# Binder variants against a DUF2958 domain-containing protein

The target is a DUF2958 domain-containing protein from the Rhizobium/Agrobacterium group.

Target sequence: MDKRKRAQRIQLISPESDVPCLQNGRKARLRTEDKQMLLTRELANQLRRNSDNSETAQHDHKPVVKFFTPDANATWLFSELASDGDTLFGLCDLGHGYPELGYASLAEISTLRGRLGLLVERDHHFTADKPLSAYADAARSRSRIVA

Starting binder sequence: EEYRFTLSREELEDGDVVIEATVSGIDHNHAGIYLYAEVLREPAEDDEDEDDYEYTAEGVIRRPEHHTRIYFEYEAESIEEVIEFLEELLEALQ

The predicted pose of the binder on its target:
């Protein structure tokens, strides 16, 4: 049976961040090297094709993208994007030991910030070597995404 | 969660300081965090006082599980202030 039929929308909550040395922005500046969008056109097209294929047959797609929080403990592996251009499906790990398949909003992820005020990034070095279900099985065994 | 880290520092020939730290945590999400910083010491600009210095720390934190680097820059009035800043950064990542 397709386990995605029981998947739920994953609620995203920004971590509390009160870091005293960062309250005076004139003394401290932080950044990551990545200023790229979370999805390129090519990646969005691949995610959309996977979603379309799943409508006609059950497929266990390889994840297309990995997102992560540079200053928190969340990781996502997504394989599909809905026709609304916003609803992603994949393996979601919010850093609490309970990775699970689910749906997430691209817009919500795009605004999420971790404890140092940094945005979510796409891992440009990620290439899937197995289907999403295999990543999910491994993550349940390890209580975290290993990618 | 309890984290253990050790800052080490080394003074260079020109008076600059190199600071490194490795963070090992209780859980696997925080193991292997690495921090590297260089601290430049300069006399204060409008300086009639020979011992009035300014410090600029520049560095990077690496989190190996995500292949990402967090770059930082911090302006301080002492090495002790720089170390407090770095400890606060490491604490926030844990």
């Amino acid at each position: 049976m397709d386990k995605r039929k029981r998947a739920q929308r994953i609620q995203l909550i920004s971590p509390e961040s009160d870091v005293p040395c960062l309250q005076n922005g004139r003394k401290a500046r932080l950044r990551t090297e990545d200023k790229q969008m979370l999805l390129t056109r090519e990646l969005a097209n691949q995610l959309r094709r996977n979603s379309d294929n799943s409508e006609t047959a059950q497929h266990d797609h390889k994840p297309v993208v990995k997102f992560f929080t540079p200053d928190a403990n969340a990781t996502w592996l997504f394989s599909e994007l809905a026709s609304d251009g916003d609803t992603l499906f994949g393996l979601c790990d919010l850093g609490h030991g309970y990775p699970e398949l689910g749906y997430a909003s691209l817009a919500e992820i795009s605004t999420l910030r971790g404890r140092l005020g940094l945005l979510v990034e796409r891992d440009h070095h990620f290439t899937a070597d197995k289907p999403l279900s295999a990543y999910a099985d491994a993550a349940r065994s390890r209580s975290r995404i290993v990618a | 969660e309890e984290y253990r880290f050790t800052l080490s520092r080394e003074e260079l020939e020109d008076g600059d300081v190199v600071i490194e730290a490795t963070v090992s945590g209780i859980d696997h999400n925080h193991a292997g965090i690495y921090l590297y910083a260089e601290v430049l010491r300069e006399p204060a600009e409008d300086d009639e006082d020979e011992d009035d210095y300014e410090y600029t720390a520049e560095g990077v934190i690496r989190r190996p599980e995500h292949h990402t680097r967090i770059y930082f820059e911090y302006e301080a009035e002492s090495i002790e202030e720089v170390i407090e800043f770095l400890e606060e950064l490491l604490e926030a990542l844990q």

All structures and effects on binding described here are computed, not measured.

## Y to D at position 74, F to G at 85

Computed binding drops sharply with these binder swaps, so the starting design remains the current lead. On the binder's fifth strand, Y74 lies against target K27 and A28; aspartate keeps the A28 contact and forms a salt bridge to target R26. In the binder's helix, F85 covers target C21 and A28, which glycine cannot do. Removing both rings probably leaves this nonpolar patch poorly covered.

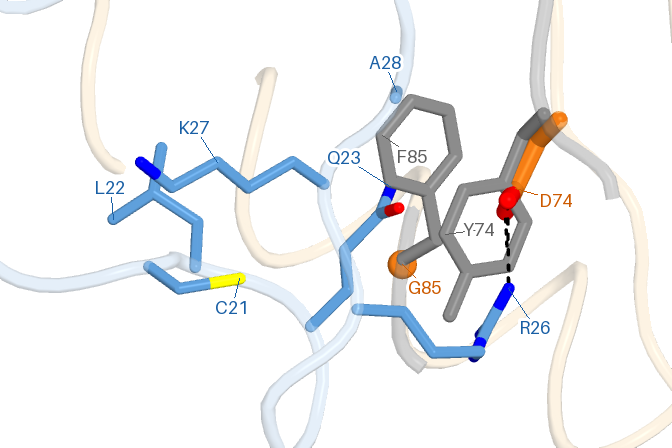
Y to D at 74 and F to G at 85 near target C21, R26, K27 and A28, with old side chains gray, new ones orange and target residues blue. Here and below, any dashes link polar atoms that lie close in one sampled model; some don't hold up in repeat predictions, and the text doesn't count them.

## H to P at position 67, R to P at 69, E to I at 75, E to R at 88

Predicted binding is essentially unchanged, and the swaps are not kept. In a binder loop, P67 settles against target F68 and D123, while position 69 stays peripheral. Binder I75 preserves the strand's hydrogen bond to target K27, which needs only backbone atoms. In the helix, R88 keeps glutamate's contact with target P20 but loses C21.

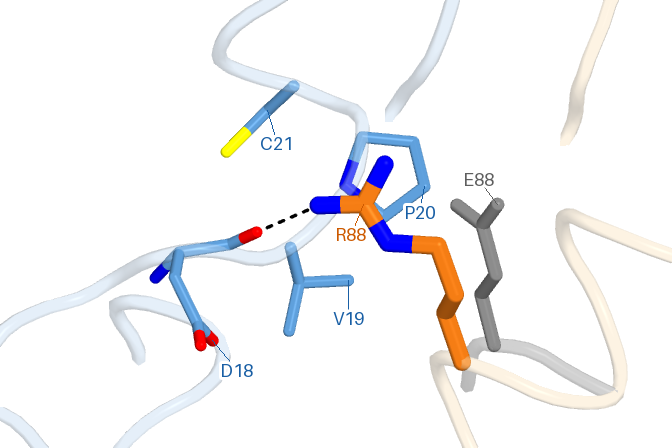
E to R at 88 near target P20 and C21.

## R to S at position 63, E to Q at 65, R to M at 69, E to A at 81

This variant is far inferior by the score and is discarded. From the fourth strand, binder R63 hydrogen-bonds to target N73 and the backbone of P70 and A72; the short serine makes no lasting contact. Binder A81 cannot form glutamate's salt bridge to target K27, and the new residues at 65 and 69 only graze the target. The binder shifts, perhaps because several attachments go at once.

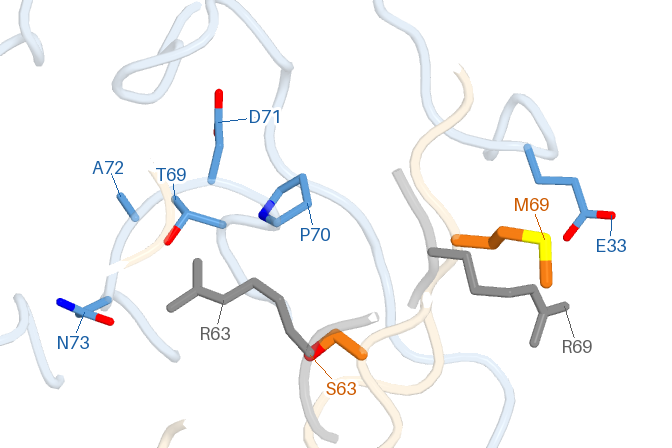
R to S at 63 and R to M at 69 near target E33, P70, A72 and N73.

## R to F at position 63, I to T at 70, Y to H at 71, E to Q at 88

Together these swaps are predicted to weaken binding greatly, and the current lead stands. Binder F63 rests on target P70 without arginine's hydrogen bonds. Binder T70 leaves P70 and sits against target L30 and L118, plausibly a poor setting for a hydroxyl. Binder H71 retains tyrosine's contacts, while Q88 trades target P20 and C21 for V19. No single cause is isolated.

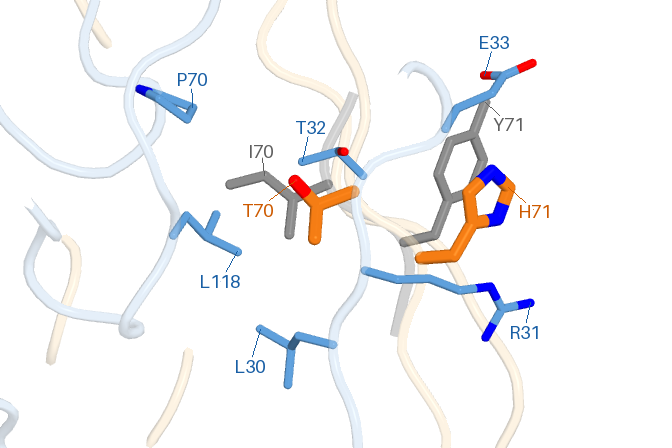
I to T at 70 and Y to H at 71 near target L30, R31, P70 and L118.

## R to L at position 63, Y to W at 71

The pair is predicted to be harmless, but is not adopted. Binder L63 leans on target P70, and W71 keeps the backbone pairing with target R31 while losing E33. The hydrogen bonds of binder R63 are thus dispensable here, possibly because binder H66 and H67 gain bonds to target K66 and D123.

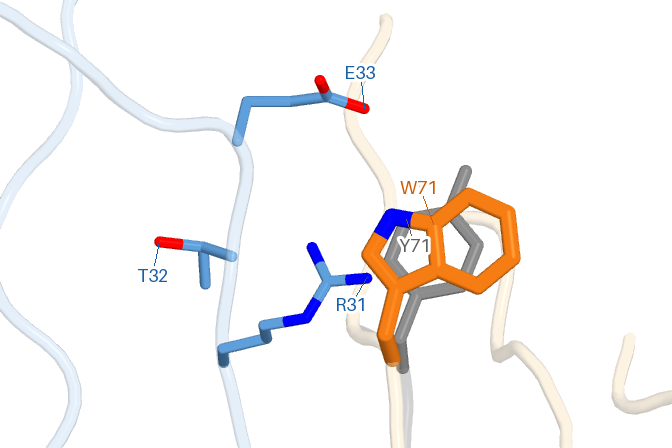
Y to W at 71 near target R31 and E33.

## F to S at position 72, L to M at 89

Predicted binding is greatly reduced, so neither swap is retained. Binder F72, on the fifth strand, packs against target L30, which serine hardly reaches. In the helix, M89 keeps leucine's contact with target L116 and adds L30. Losing the ring likely leaves a hydrophobic gap that methionine cannot fill.

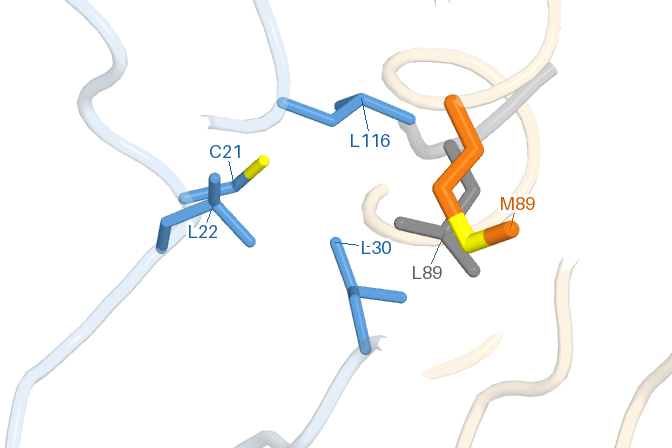
L to M at 89 near target L30 and L116.

## R to E at position 4, T to E at 6, A to G at 31, L to I at 90

Computed binding holds level, as does the current lead's place. These binder positions, in the first strand, a loop and the helix, make no persistent target contact before or after, which probably explains their tolerance.

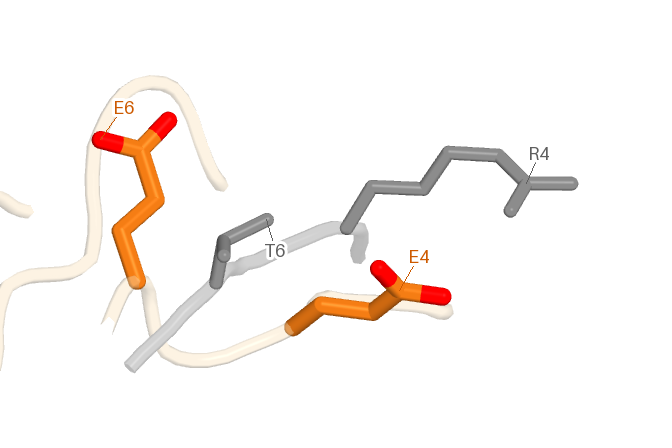
R to E at 4 and T to E at 6, with the old binder overlaid on the new pose and no target residue near enough to draw.

## H to K at position 28, N to Y at 29, H to G at 30, E to R at 88

This set is predicted to be harmful and is dropped. The binder's loop at 28–30 originally only brushes the target. Now K28 and Y29 hydrogen-bond to the backbone of target G95, and Y29 lies against target N73 and R144. Binder G30 has no contact, and R88 largely withdraws from target P20 and C21. Since R88 was tolerated earlier, the contacts offer no clear explanation.

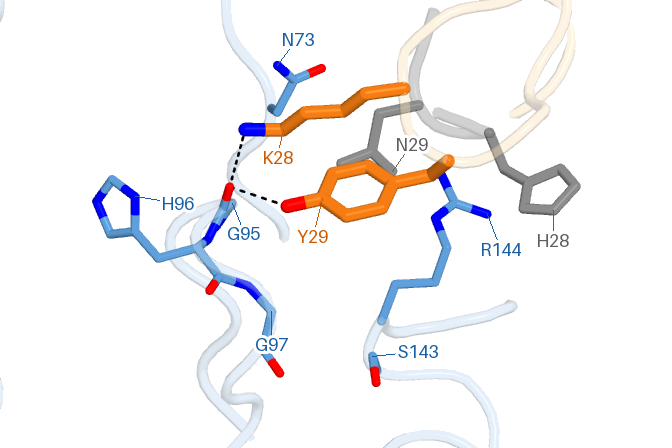
H to K at 28 and N to Y at 29 near target N73, G95 and R144.

## Y to T at position 74, E to D at 91

Predicted binding stays about the same, and the current lead is kept. Binder T74 still contacts target A28 and hydrogen-bonds to R26 and the K27 backbone; position 91 remains marginal. A ring at 74 therefore seems optional, pointing to either aspartate or the loss of F85 in the first variant's decline.

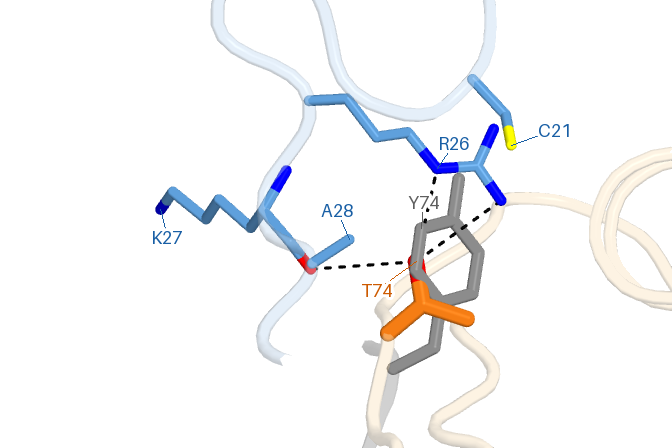
Y to T at 74 near target R26, K27 and A28.

## R to V at position 69, F to H at 85

Computed binding goes down, and the variant is set aside. Binder position 69 stays at the rim, but H85 loses phenylalanine's contacts with target C21 and A28. Binder E88 also releases C21. The smaller, more polar ring is the likelier cause.

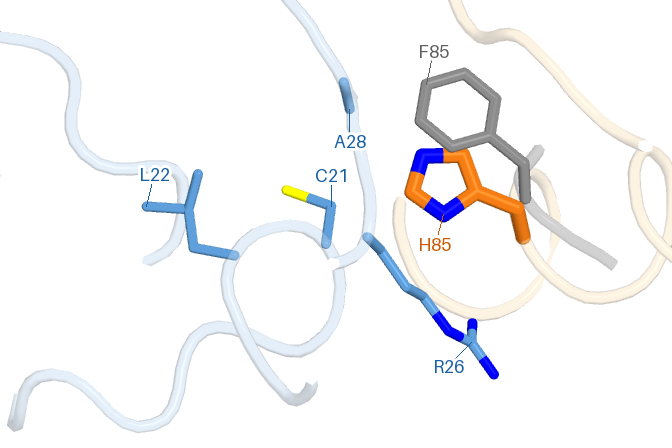
F to H at 85 near target C21 and A28.

## Y to L at position 71, F to Y at 85, E to R at 88, A to R at 92

By the score this variant is neither superior nor inferior, and it is not carried forward. Binder L71 preserves tyrosine's contacts, and Y85 covers target P20 and A28, suggesting that a six-membered ring suits this patch. Binder R88 disengages. Binder R92 keeps alanine's contacts with target V19 and L116 and adds a possibly compensating salt bridge to D18.

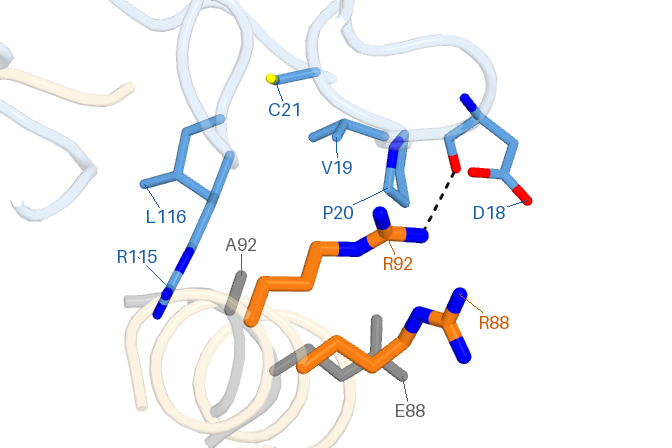
E to R at 88 and A to R at 92 near target D18, V19 and L116.

## E to N at position 65, H to P at 67

Predicted binding is improved, making this variant the current lead. Binder N65 gives up a backbone hydrogen bond to target K66, while P67 packs against target F68 and D123. Between them, binder H66 moves from F68 to target P70 and hydrogen-bonds to the backbone of T69 and A72. Proline may stiffen this loop arrangement, although it brought no gain alongside other swaps earlier.

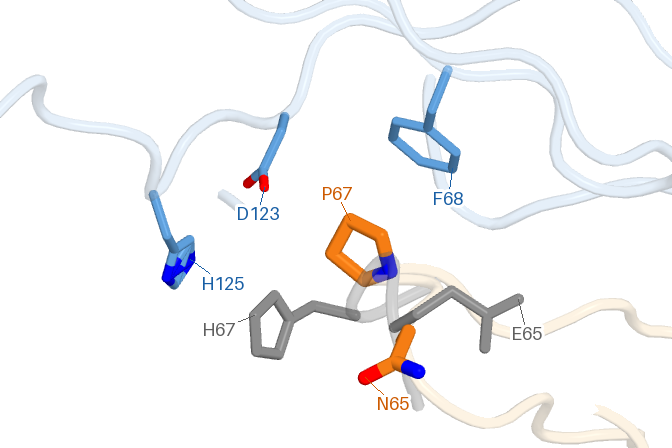
E to N at 65 and H to P at 67 near target F68 and D123.

## P to I at position 67, T to I at 68, E to K at 81, E to G at 88

These swaps are predicted to weaken binding relative to the new lead and are discarded. Binder I67 loses proline's contacts, I68 lacks threonine's hydroxyl for bonding to target E121, and H66 loses its newly gained bonds. Binder K81 cannot form a salt bridge with target K27, and G88 leaves target P20 and C21. Loop and helix may both contribute.

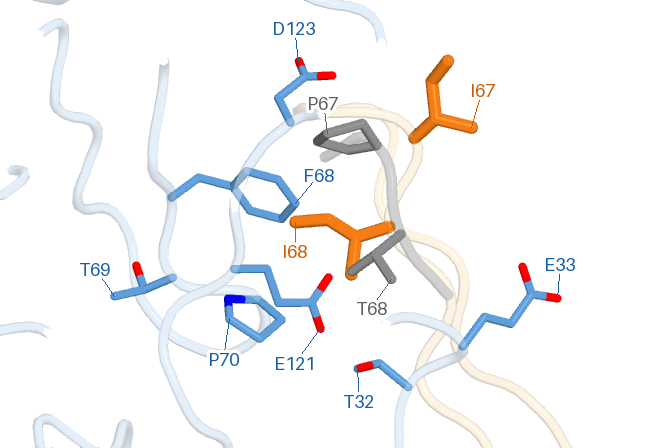
P to I at 67 and T to I at 68 near target F68, P70 and E121.

## P to V at position 67, E to S at 73, E to K at 75, E to Y at 91

Computed binding falls, leaving the current lead in place. Binder V67 touches target D123 but not F68, and Y91 has no stable contact. Binder S73 and K75 maintain backbone pairing with target R29 and K27. Losing proline may matter, as may removing negative charge beside these basic target residues.

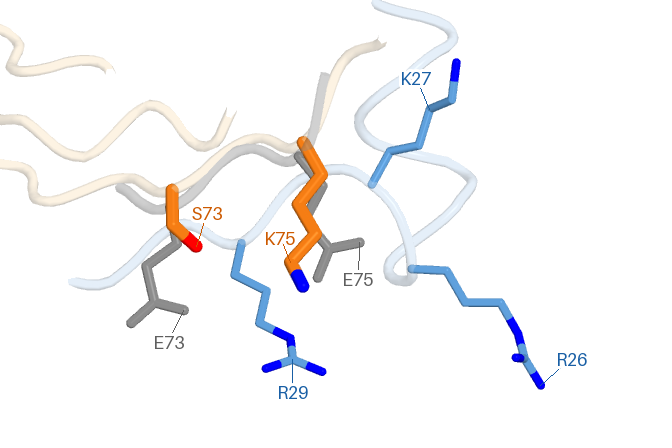
E to S at 73 and E to K at 75 near target K27 and R29.

## T to K at position 68, Y to A at 71, E to Y at 81, A to Q at 92

Predicted binding is sharply reduced, and none of these swaps is kept. Binder K68 forms a salt bridge to target E121 but abandons F68 and P70 for T32. Binder A71 loses target E33, Y81 exchanges the K27 salt bridge for packing on target R26, and Q92 stays beside target R115 and L116. The binder is displaced, perhaps because lysine fits poorly where threonine sat.

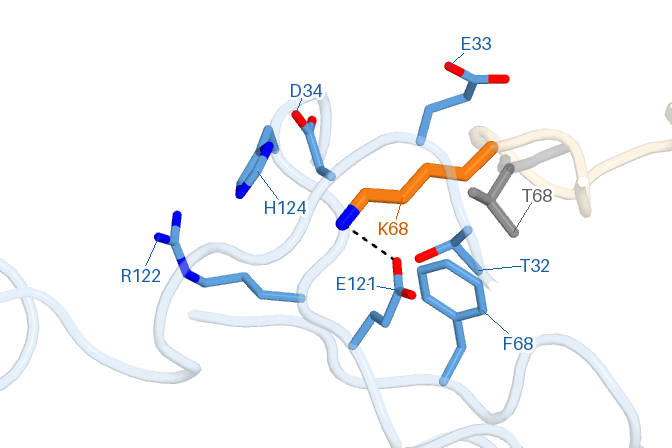
T to K at 68 near target T32, F68 and E121.

## P to A at position 64, H to K at 66, E to Q at 88, Q to I at 94

Computed binding goes up, and this variant becomes the current lead. Binder K66 keeps histidine's contact with target P70 and its bonds to the T69 and A72 backbone, and adds packing on F68. Lysine's amine suits backbone carbonyls, while its hydrocarbon stem can lie against rings. Binder Q88 preserves glutamate's contacts, A64 and I94 make none, and H28 now rests on target R144. Lysine is a plausible but unisolated source of the gain.

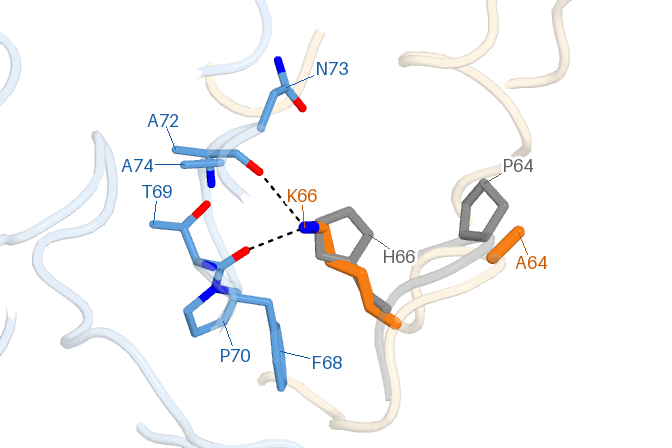
P to A at 64 and H to K at 66 near target F68, T69, P70 and A72.

## The resulting design

This last variant is the best overall, with a confidently modelled interface and better predicted binding than the start. It carries A64, N65, K66, P67, Q88 and I94.

Final binder sequence: EEYRFTLSREELEDGDVVIEATVSGIDHNHAGIYLYAEVLREPAEDDEDEDDYEYTAEGVIRRANKPTRIYFEYEAESIEEVIEFLEQLLEALI

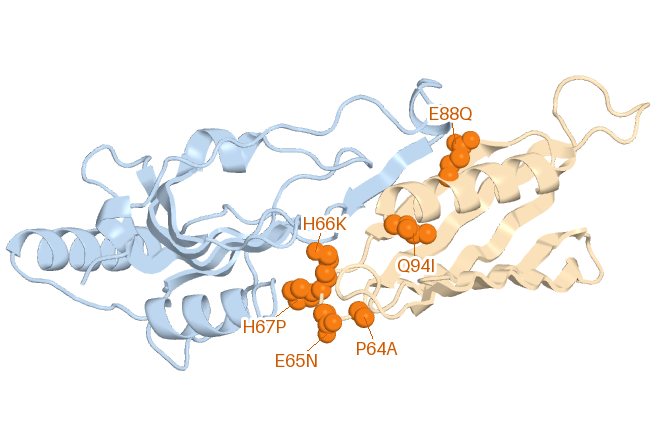
The final complex, with the target pale blue, the binder pale orange and side chains that differ from the start as orange spheres.

## What the predictions favor

The predictions favor a binder strand whose positions 71, 73 and 75 pair with the backbone of target R31, R29 and K27. Position 71 accepts tyrosine, tryptophan or leucine, and 74 accepts tyrosine or threonine. Nonpolar side chains cover the neighbouring surface: binder I70 meets target L118, F72 meets L30, phenylalanine or tyrosine at 85 meets A28, and L89 and L93 meet L116.

Around target F68 and P70, the favored binder loop has lysine at 66 to bond to the backbone, proline at 67 for packing, and a compact threonine at 68 to bond to target E121. Binder R63 adds hydrogen bonds, though leucine is tolerated. The salt bridge from binder E81 can disappear without a predicted cost.

Changes to avoid, each seen only in combination, are small or polar residues at 70 and 72, glycine or histidine at 85, serine or phenylalanine at 63, and replacement of P67 or T68. New polar contacts repeatedly fail to rescue predicted binding when established packing is lost.